Client: My target is the phosphate regulon transcriptional regulatory protein PhoB from Thermotogae: MYTILIVEDDKDIREILKTYLKIENFEIVEAESLTSLRNILHQEKNIDILLLDLMLPDGNAVDEIPKIRSSNKDLGIIIISALNADREIILGIESGADDYITKPFNPREVTARVRALLKRIKKEENDKLVFGSLEIYHDSYTVIYKNEPIELTAKEFEILSLLSRNPDKIFSRDQIIDEIWFGDEYITDRVIDVHISMLRSKIGKEWIKTIRNIGYKFNKNAEAMFVPNKEEDNNE

The starting binder is this nanobody: EVQLVESGGGLVQPGRSLTLSCAASGFTISLYQMGWYRQAPGKQRELVAMIMGRSTQYADSVKGRFTISRDNAKNSIYLQMNSLRPEDTALYYCAASDFLRDIQYWGQGTQVTVSS

Modelled complex:
């Protein structure tokens, strides 16, 4: 989905950052030097956030930030550095960084700041999820599948939005009722099953998996896993 | 099972040095923020030093005198305490921060006493 470039020569810090960012479903590209950073940005390709240590083996990265910013206006830049004096922090921000985090850090705080920055920078793109031929526009309640607009009811869209934003999570029927109907006591499991059935009829059943006796899960790899008749679906 | 075992405490004269060790088992310290805390009698437990990767942070009261380090191969951290003062007298604890579970693991502590 979003791609994070980690520029850090300390392999333990890189592994910590990678571990926490991967839990949040980010793609990770790693660099350990200014030279490697420059090469990756020249090859370019959908780097959304740069996590940049200033003290690298081949120099201080602060002077690179204005060059990077001028060529990458939409790139989020967060400095993560052991340099913690006010002068260094202010200089980093004045050079074009969006945020500055000092080491040692709480990795949960880093993931939170990455999410917040993506919201600010990718406002139109943060409201869009793309899974191959399926495009989901959360702000406009719009779904495009195989280049065709798909008409969903508000509740069908809200279910799709909930599942697709959390593609590794299995949602029980009660969890769906709690999230979308706010725990309404008159909404039953059968209502959920009907909505899932209607959604499947509109976008294809390969996108939503039934986990028997547990609930429903979004299959982000539906088009990458083309295996005819793989799933036995019990929602007739 | 997670365990942290401190050692190296004792009675020392002011101005002398002491090295504390903390051996960890049940987890790999390289993926954790590790630290030393201390608690003097009648006072709250306070941070002394922390380490993540090669990056360190120190309490102002020990900066320049204490050095935290780690040895990933021995799964251990250390606290080198130089120029010890009577106010450094405390029970010293090793800690590991598990940010995924929002849990902090603690050792049993090792006593450091600085007096003539």
């Amino acid at each position: 989905m979003y791609t994070i470039l980690i520029v850090e020569d300390d392999k333990d810090i890189r592994e910590i950052l990678k571990t926490y960012l991967k839990i949040e479903n980010f793609e990770i590209v790693e660099a350990e030097s200014l030279t490697s950073l420059r090469n990756i940005l020249h090859q370019e390709k959908n780097i959304d956030i740069l996590l940049l240590d200033l003290m690298l083996p081949d120099g201080n990265a602060v002077d690179e930030i204005p060059k990077i910013r001028s060529s990458n206006k939409d790139l989020g830049i967060i400095i993560i550095s052991a340099l913690n004096a006010d002068r260094e922090i202010i200089l980093g921000i004045e050079s074009g960084a969006d945020d500055y985090i000092t080491k040692p850090f709480n990795p949960r705080e880093v993931t939170a700041r990455v999410r917040a920055l993506l919201k600010r920078i990718k406002k139109e793109e943060n409201d869009k999820l793309v899974f191959g031929s399926l495009e989901i526009y959360h702000d406009s309640y719009t779904v495009i599948y195989k280049n065709e607009p798909i008409e969903l009811t508000a509740k069908e869209f809200e279910i799709l939005s909930l599942l697709s934003r959390n593609p590794d999570k299995i949602f029980s029927r009660d969890q769906i009722i709690d999230e979308i109907w706010f725990g309404d006591e008159y909404i039953t499991d059968r209502v959920i099953d009907v909505h899932i059935s209607m959604l499947r009829s509109k976008i294809g059943k390969e996108w939503i998996k039934t986990i028997r006796n547990i609930g429903y899960k979004f299959n982000k790899n539906a088009e990458a896993m083309f295996v005819p008749n793989k799933e036995e679906d019990n929602n007739e | 099972e997670v365990q942290l075992v401190e050692s190296g405490g004792g009675l020392v004269q002011p101005g002398r040095s002491l090295t504390l060790s903390c051996a960890a088992s049940g987890f790999t310290i390289s993926l954790y923020q590790m630290g030393w805390y201390r608690q003097a009698p009648g006072k709250q437990r306070e941070l002394v030093a922390m380490i993540m990767g090669r990056s360190t942070q120190y309490a102002d009261s020990v900066k320049g005198r204490f050095t935290i380090s780690r040895d990933n191969a021995k799964n251990s951290i250390y606290l080198q305490m130089n120029s010890l003062r009577p106010e450094d007298t405390a029970l010293y604890y090793c800690a590991a921060s598990d940010f995924l579970r929002d849990i902090q693991y603690w050792g049993q502590g090792t006593q450091v006493t600085v007096s003539s």

Where do they meet?

Consultant: The site spans the target's helical residues D12, I13, E15, I16, T19, Y20, I23, P107 and R108, and its loop residues D9, D10 and K103 through N106. The nanobody's CDR2 lies across the area around D10, I13 and P104, while CDR3 sits by Y20 and R108. Numbering is sequential along each chain, with no antibody scheme. The structures and effects I describe are a model's predictions, plausible but unconfirmed by measurement.

Client: Each step is compared with the baseline, the best design so far. What does Q33→M do in the binder's CDR1?

Consultant: Q33 only grazes the target's P104 and F105. With methionine, predicted affinity rises, and the substitution joins the baseline. M33 rests against both residues, probably because a flexible, nonpolar side chain suits their rings better than an amide does.

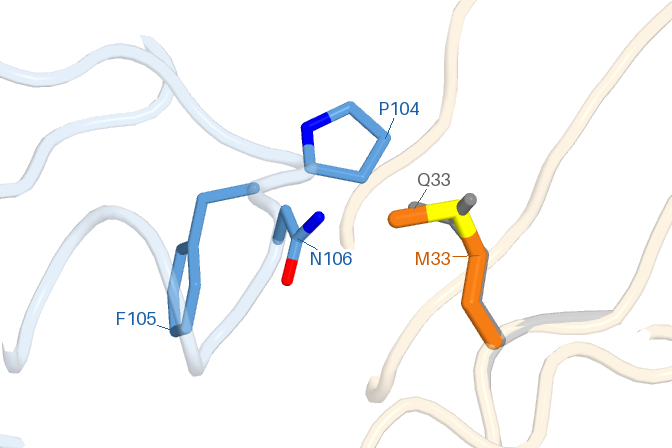
Q33→M beside target P104, F105 and N106, with the old side chain gray, the new one orange and target residues blue. Each close-up shows one of several predicted models, with close polar atoms joined by dashes; the text counts only contacts that most of the models share.

Client: What about T56→I in CDR2?

Consultant: T56 makes faint contact with the target's K103 and P104. Predicted affinity falls, so threonine stays. Isoleucine only brushes P104, which suggests it adds greasy surface with nowhere to bury it.

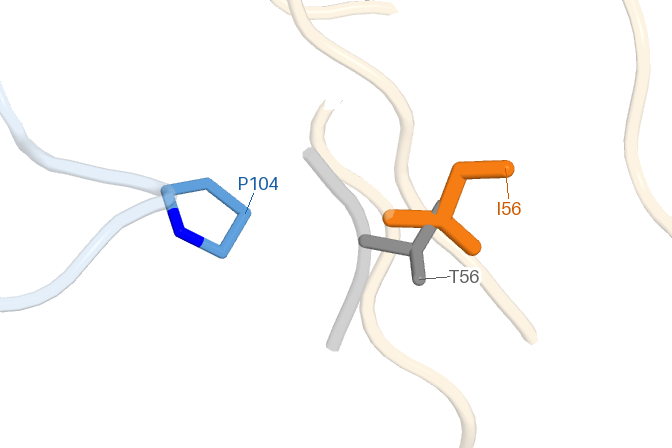
T56→I beside target P104.

Client: And M52→Q, in the same loop?

Consultant: M52 lies against a hydrophobic patch formed by the target's I13, I16, F105 and P107. Predicted affinity rises, and Q52 is carried forward with M33. Glutamine keeps I13, I16 and F105, trades P107 for P104, and hydrogen bonds to the F105 backbone. The binder's L31 also gains contact with target E15. The likely lesson is that even a greasy patch can offer a backbone group to a well-placed amide.

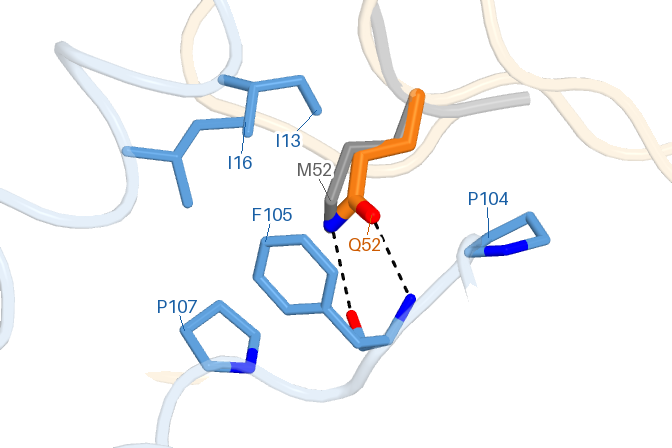
M52→Q among target I13, I16, P104, F105 and P107.

Client: How does S30→H fare in CDR1?

Consultant: S30 just reaches the target's D12 and I16. Predicted affinity is essentially unchanged, and the baseline keeps serine. Histidine leans more fully on D12, apparently without net benefit.

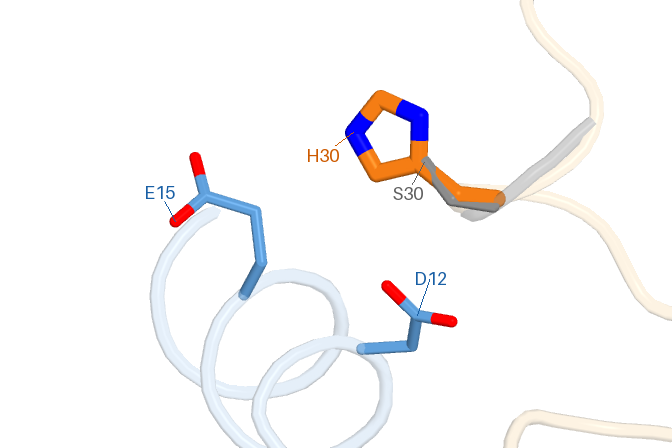
S30→H near target D12 and E15.

Client: What happens with Q52→L?

Consultant: Q52 contacts the target's I13, I16, P104 and F105, with that hydrogen bond to the backbone. Predicted affinity falls sharply, so glutamine remains. Leucine touches the same residues but cannot form the bond, which points to the polar interaction as a large part of glutamine's value.

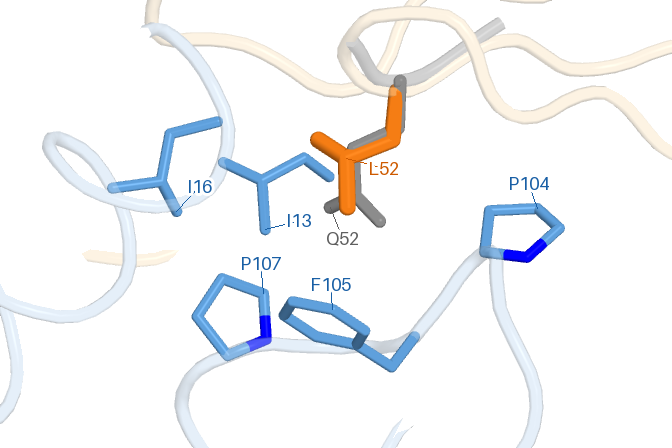
Q52→L among target I13, I16, P104, F105 and P107.

Client: And S55→W, further along CDR2?

Consultant: S55 sits against the target's K103. This step lowers predicted affinity and is dropped. Tryptophan keeps K103 and reaches target I13 and A82 as well, so the contacts alone don't explain the loss. Its bulk may be awkward to accommodate among the charged groups nearby.

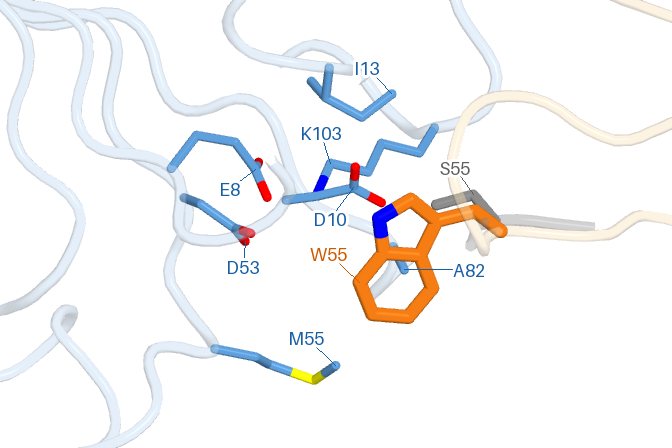
S55→W with target E8, D10, I13, D53, M55, A82 and K103.

Client: What does S30→L give?

Consultant: It replaces the serine that skims the target's D12 and I16. Predicted affinity falls, and S30 stays. Leucine presses on D12, and the binder's L31 picks up target I16. Perhaps a purely nonpolar group is a poorer neighbour for that carboxylate than serine or histidine, both of which are polar.

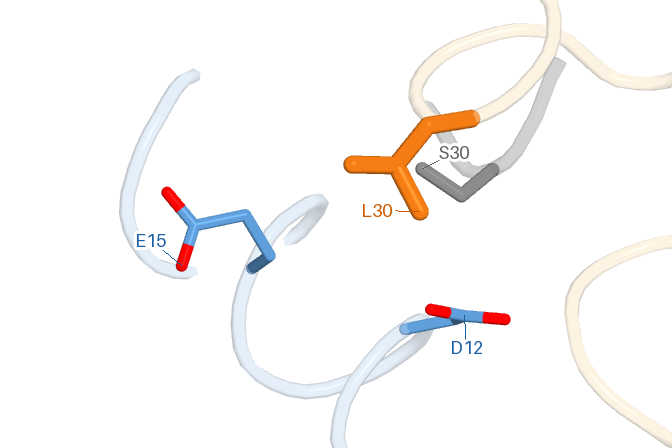
S30→L near target D12 and E15.

Client: How about M33→L?

Consultant: M33 nestles against the target's P104 and F105. Predicted affinity holds about level, leaving methionine in the baseline. Leucine retains only P104, suggesting that nonpolar contact with the proline is what matters most here.

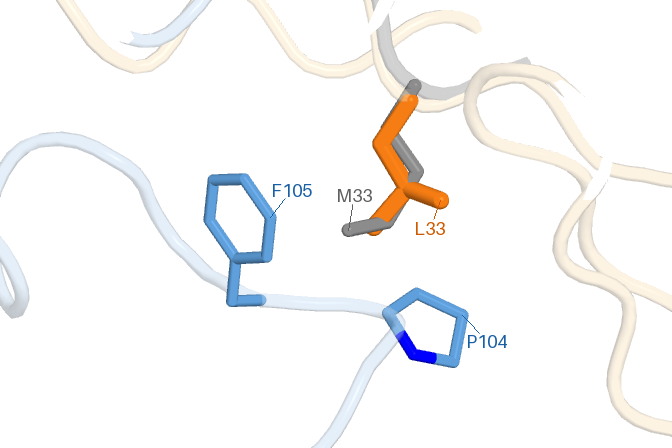
M33→L beside target P104 and F105.

Client: What follows from G53→D in CDR2?

Consultant: G53 lies in light contact with the target's D10, D12 and I13. There is a large fall in predicted affinity, and glycine is kept. The model cannot place this variant reliably, so any explanation is tentative, but aspartate would bring both bulk and negative charge close to acidic target residues.

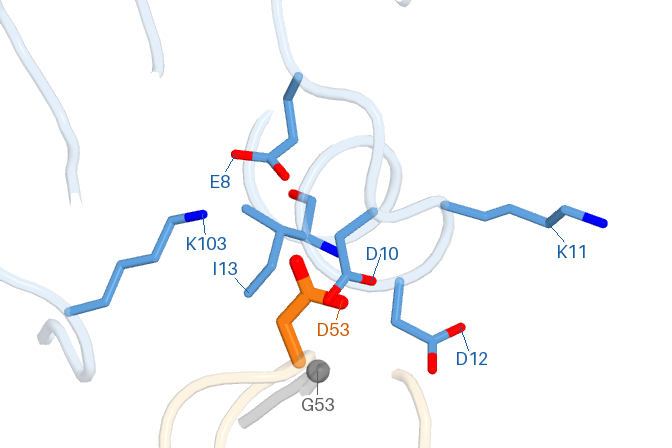
G53→D, laid onto the earlier design's pose, with target E8, D10, K11, D12, I13 and K103.

Client: And D102→E, over in CDR3?

Consultant: D102 hardly reaches the target's R108. Predicted affinity stays much the same, and so the baseline keeps aspartate. The longer glutamate lies along R108 and forms a salt bridge with it, while the binder's L100 backbone gains a hydrogen bond to the same arginine. The cost of shedding water and fixing flexible side chains may cancel the attraction.

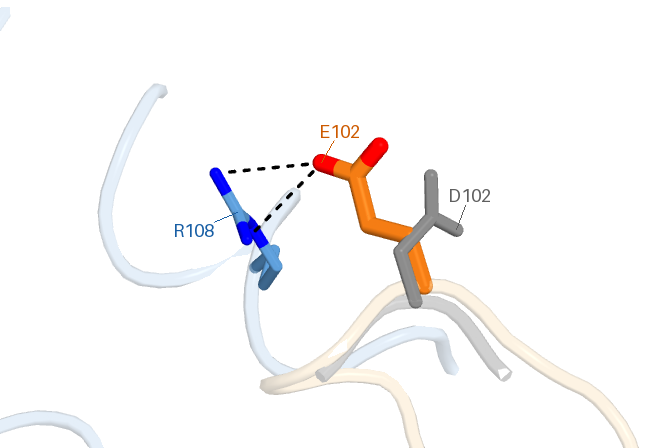
D102→E beside target R108.

Client: What about Q52→V?

Consultant: Q52 is tucked against the target's I13, I16, P104 and F105, bonded to the F105 backbone. Predicted affinity falls steeply, and the substitution is discarded. No dependable binding arrangement emerges. Valine is shorter, branched and without an amide, so it presumably loses the hydrogen bond, as leucine does, and possibly some packing too.

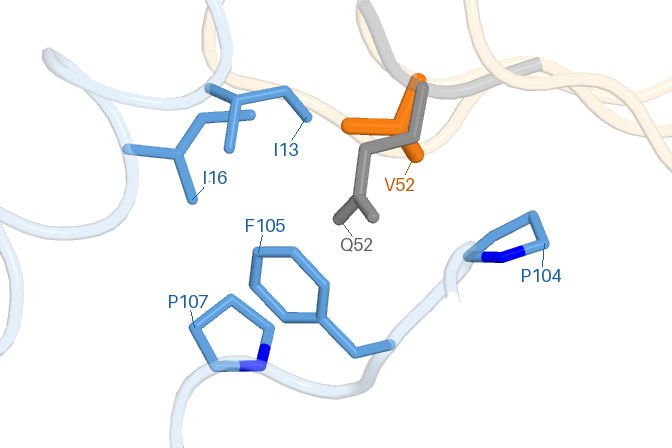
Q52→V, laid onto the earlier design's pose, with target I13, I16, P104, F105 and P107.

Client: How does R54→L turn out in CDR2?

Consultant: R54 forms salt bridges with the target's D9 and D10, rests against D10, and hydrogen bonds to it through its own backbone. With leucine, predicted affinity falls, so arginine stays. The backbone bond and packing survive, making the lost charge pairing the likely cause.

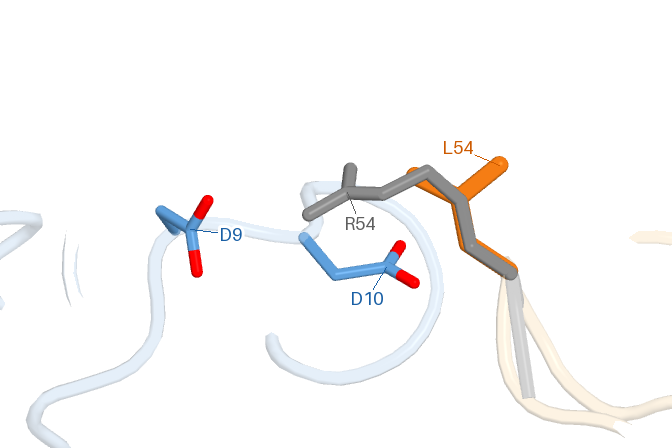
R54→L beside target D9 and D10.

Client: And F99→D in CDR3?

Consultant: In this baseline, F99 lies among the target's Y20, N106, P107 and R108, with its backbone hydrogen bonded to Y20. Predicted affinity falls a long way, and phenylalanine is retained. D99 is left with a hydrogen bond to N106, and the nanobody shifts on the target. Binder D98 gains packing and a hydrogen bond with Y20 and a salt bridge with R108, but binder L100 loses its hold on Y20, and M33 loses target F105. The aromatic ring seems to seat the loop in a way those new contacts cannot replace.

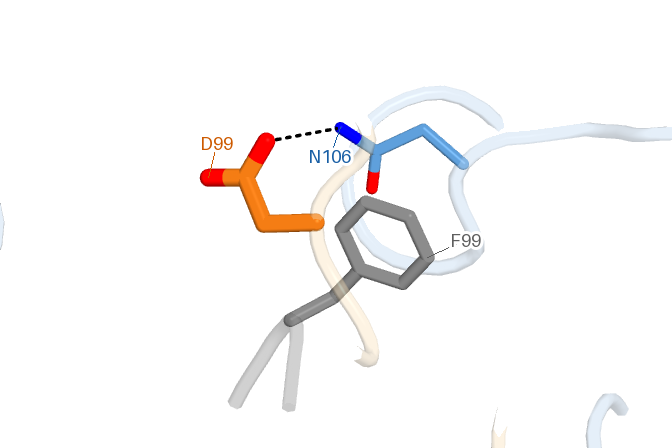
F99→D beside target N106, with the old binder laid onto the new pose.

Client: What does G53→K do?

Consultant: This is the glycine that brushes the target's D10, D12 and I13. Predicted affinity falls heavily, and the baseline stands. The variant has no trustworthy docked position. Since a positive side chain fares as poorly as a negative one, space or backbone shape probably matters more than charge.

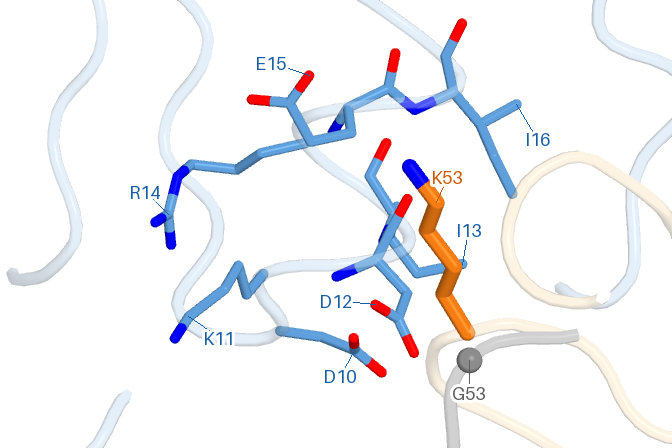
G53→K, laid onto the earlier design's pose, with target D10 through I16.

Client: And G53→P?

Consultant: The starting point is the same slight contact with target D10, D12 and I13. The fall in predicted affinity is large, so G53 remains. The placement is again uncertain. Proline restricts the backbone, and all these replacements fit the idea that the loop needs glycine's tiny size or its unusual backbone angles.

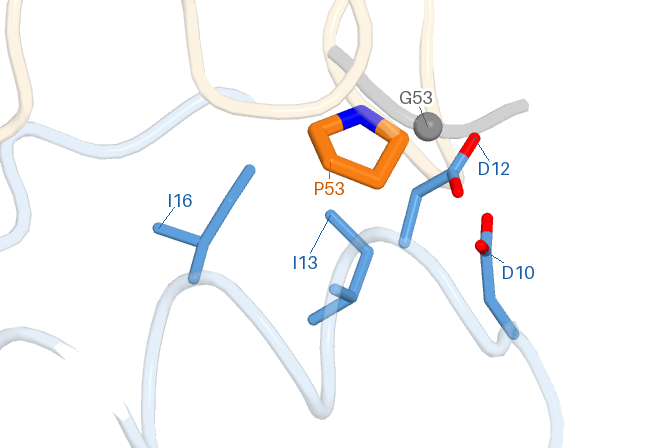
G53→P, laid onto the earlier design's pose, with target D10, D12, I13 and I16.

Client: What comes of R54→Y?

Consultant: R54 pairs its charge with the target's D9 and D10, besides its packing and backbone bond at D10. Predicted affinity falls, and arginine keeps its place. Tyrosine preserves that packing and bond, and the binder's L100 backbone gains a hydrogen bond to target R108. As with leucine, though, the salt bridges disappear, which again implicates the missing positive charge.

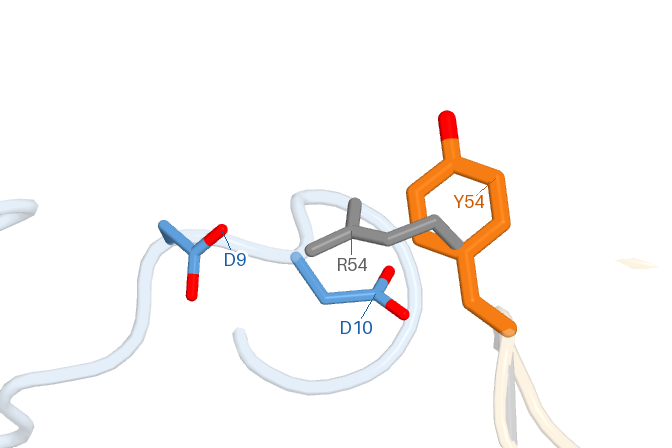
R54→Y beside target D9 and D10.

Client: How about I29→F in CDR1?

Consultant: I29 has no consistent contact with the target. Predicted affinity rises, and F29 enters the baseline. Phenylalanine has no lasting contact either, but binder L31 now rests on target I16, and the L100 backbone hydrogen bonds to target R108. The effect is presumably indirect, perhaps through internal packing that adjusts the loops. Each of those contacts also appears in a step that brings no gain, so neither is a sure explanation.

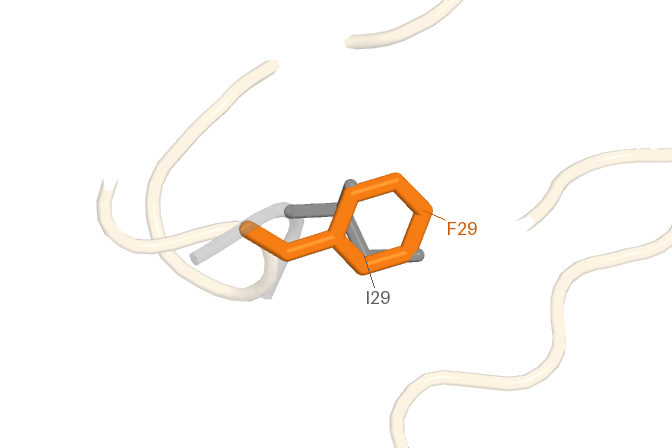
I29→F, with no target residue close enough to be drawn.

Client: Which design is best overall?

Consultant: The one carrying I29→F/Q33→M/M52→Q, with a confidently modelled interface and predicted affinity far above that of the start. Its sequence is: EVQLVESGGGLVQPGRSLTLSCAASGFTFSLYMMGWYRQAPGKQRELVAMIQGRSTQYADSVKGRFTISRDNAKNSIYLQMNSLRPEDTALYYCAASDFLRDIQYWGQGTQVTVSS

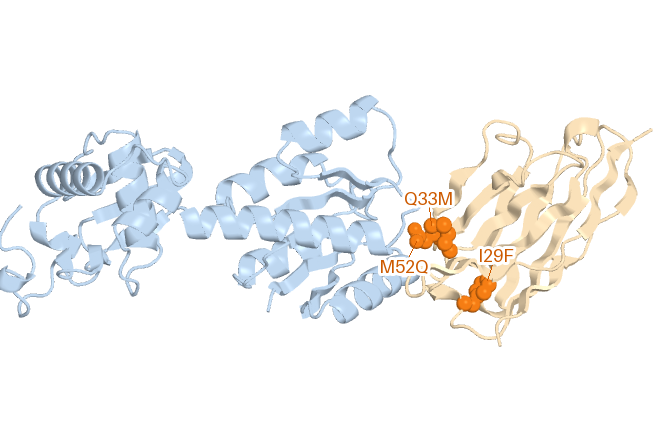
The final complex, with the target pale blue, the binder pale orange and the side chains of I29→F/Q33→M/M52→Q as orange spheres.

Client: So what does this target want from a binder?

Consultant: In CDR2, the predictions favor glutamine at 52, lying on the target's I13, I16, P104 and F105 while bonding to the F105 backbone. They also favor glycine at 53 and a positive arginine at 54, facing target D9 and D10. In CDR3, they favor aromatic F99 against target Y20, N106 and P107. In CDR1, they prefer a nonpolar residue at 33, methionine or leucine, on target P104, and phenylalanine at 29 as apparent support behind the interface.

The modelled interface also has binder L31 on target E15 and I16, M50 and Q57 on P104, framework N72 bonded to D12, and L100 engaging Y20, I23 and R108. Those binder positions are never varied, so their preferences remain open.

The predictions argue against replacing G53, making position 52 purely hydrophobic, removing the charge at 54 or putting aspartate at 99. They also disfavor swapping the small polar residues at 30, 55 and 56 for larger hydrophobic ones, even where that adds contact.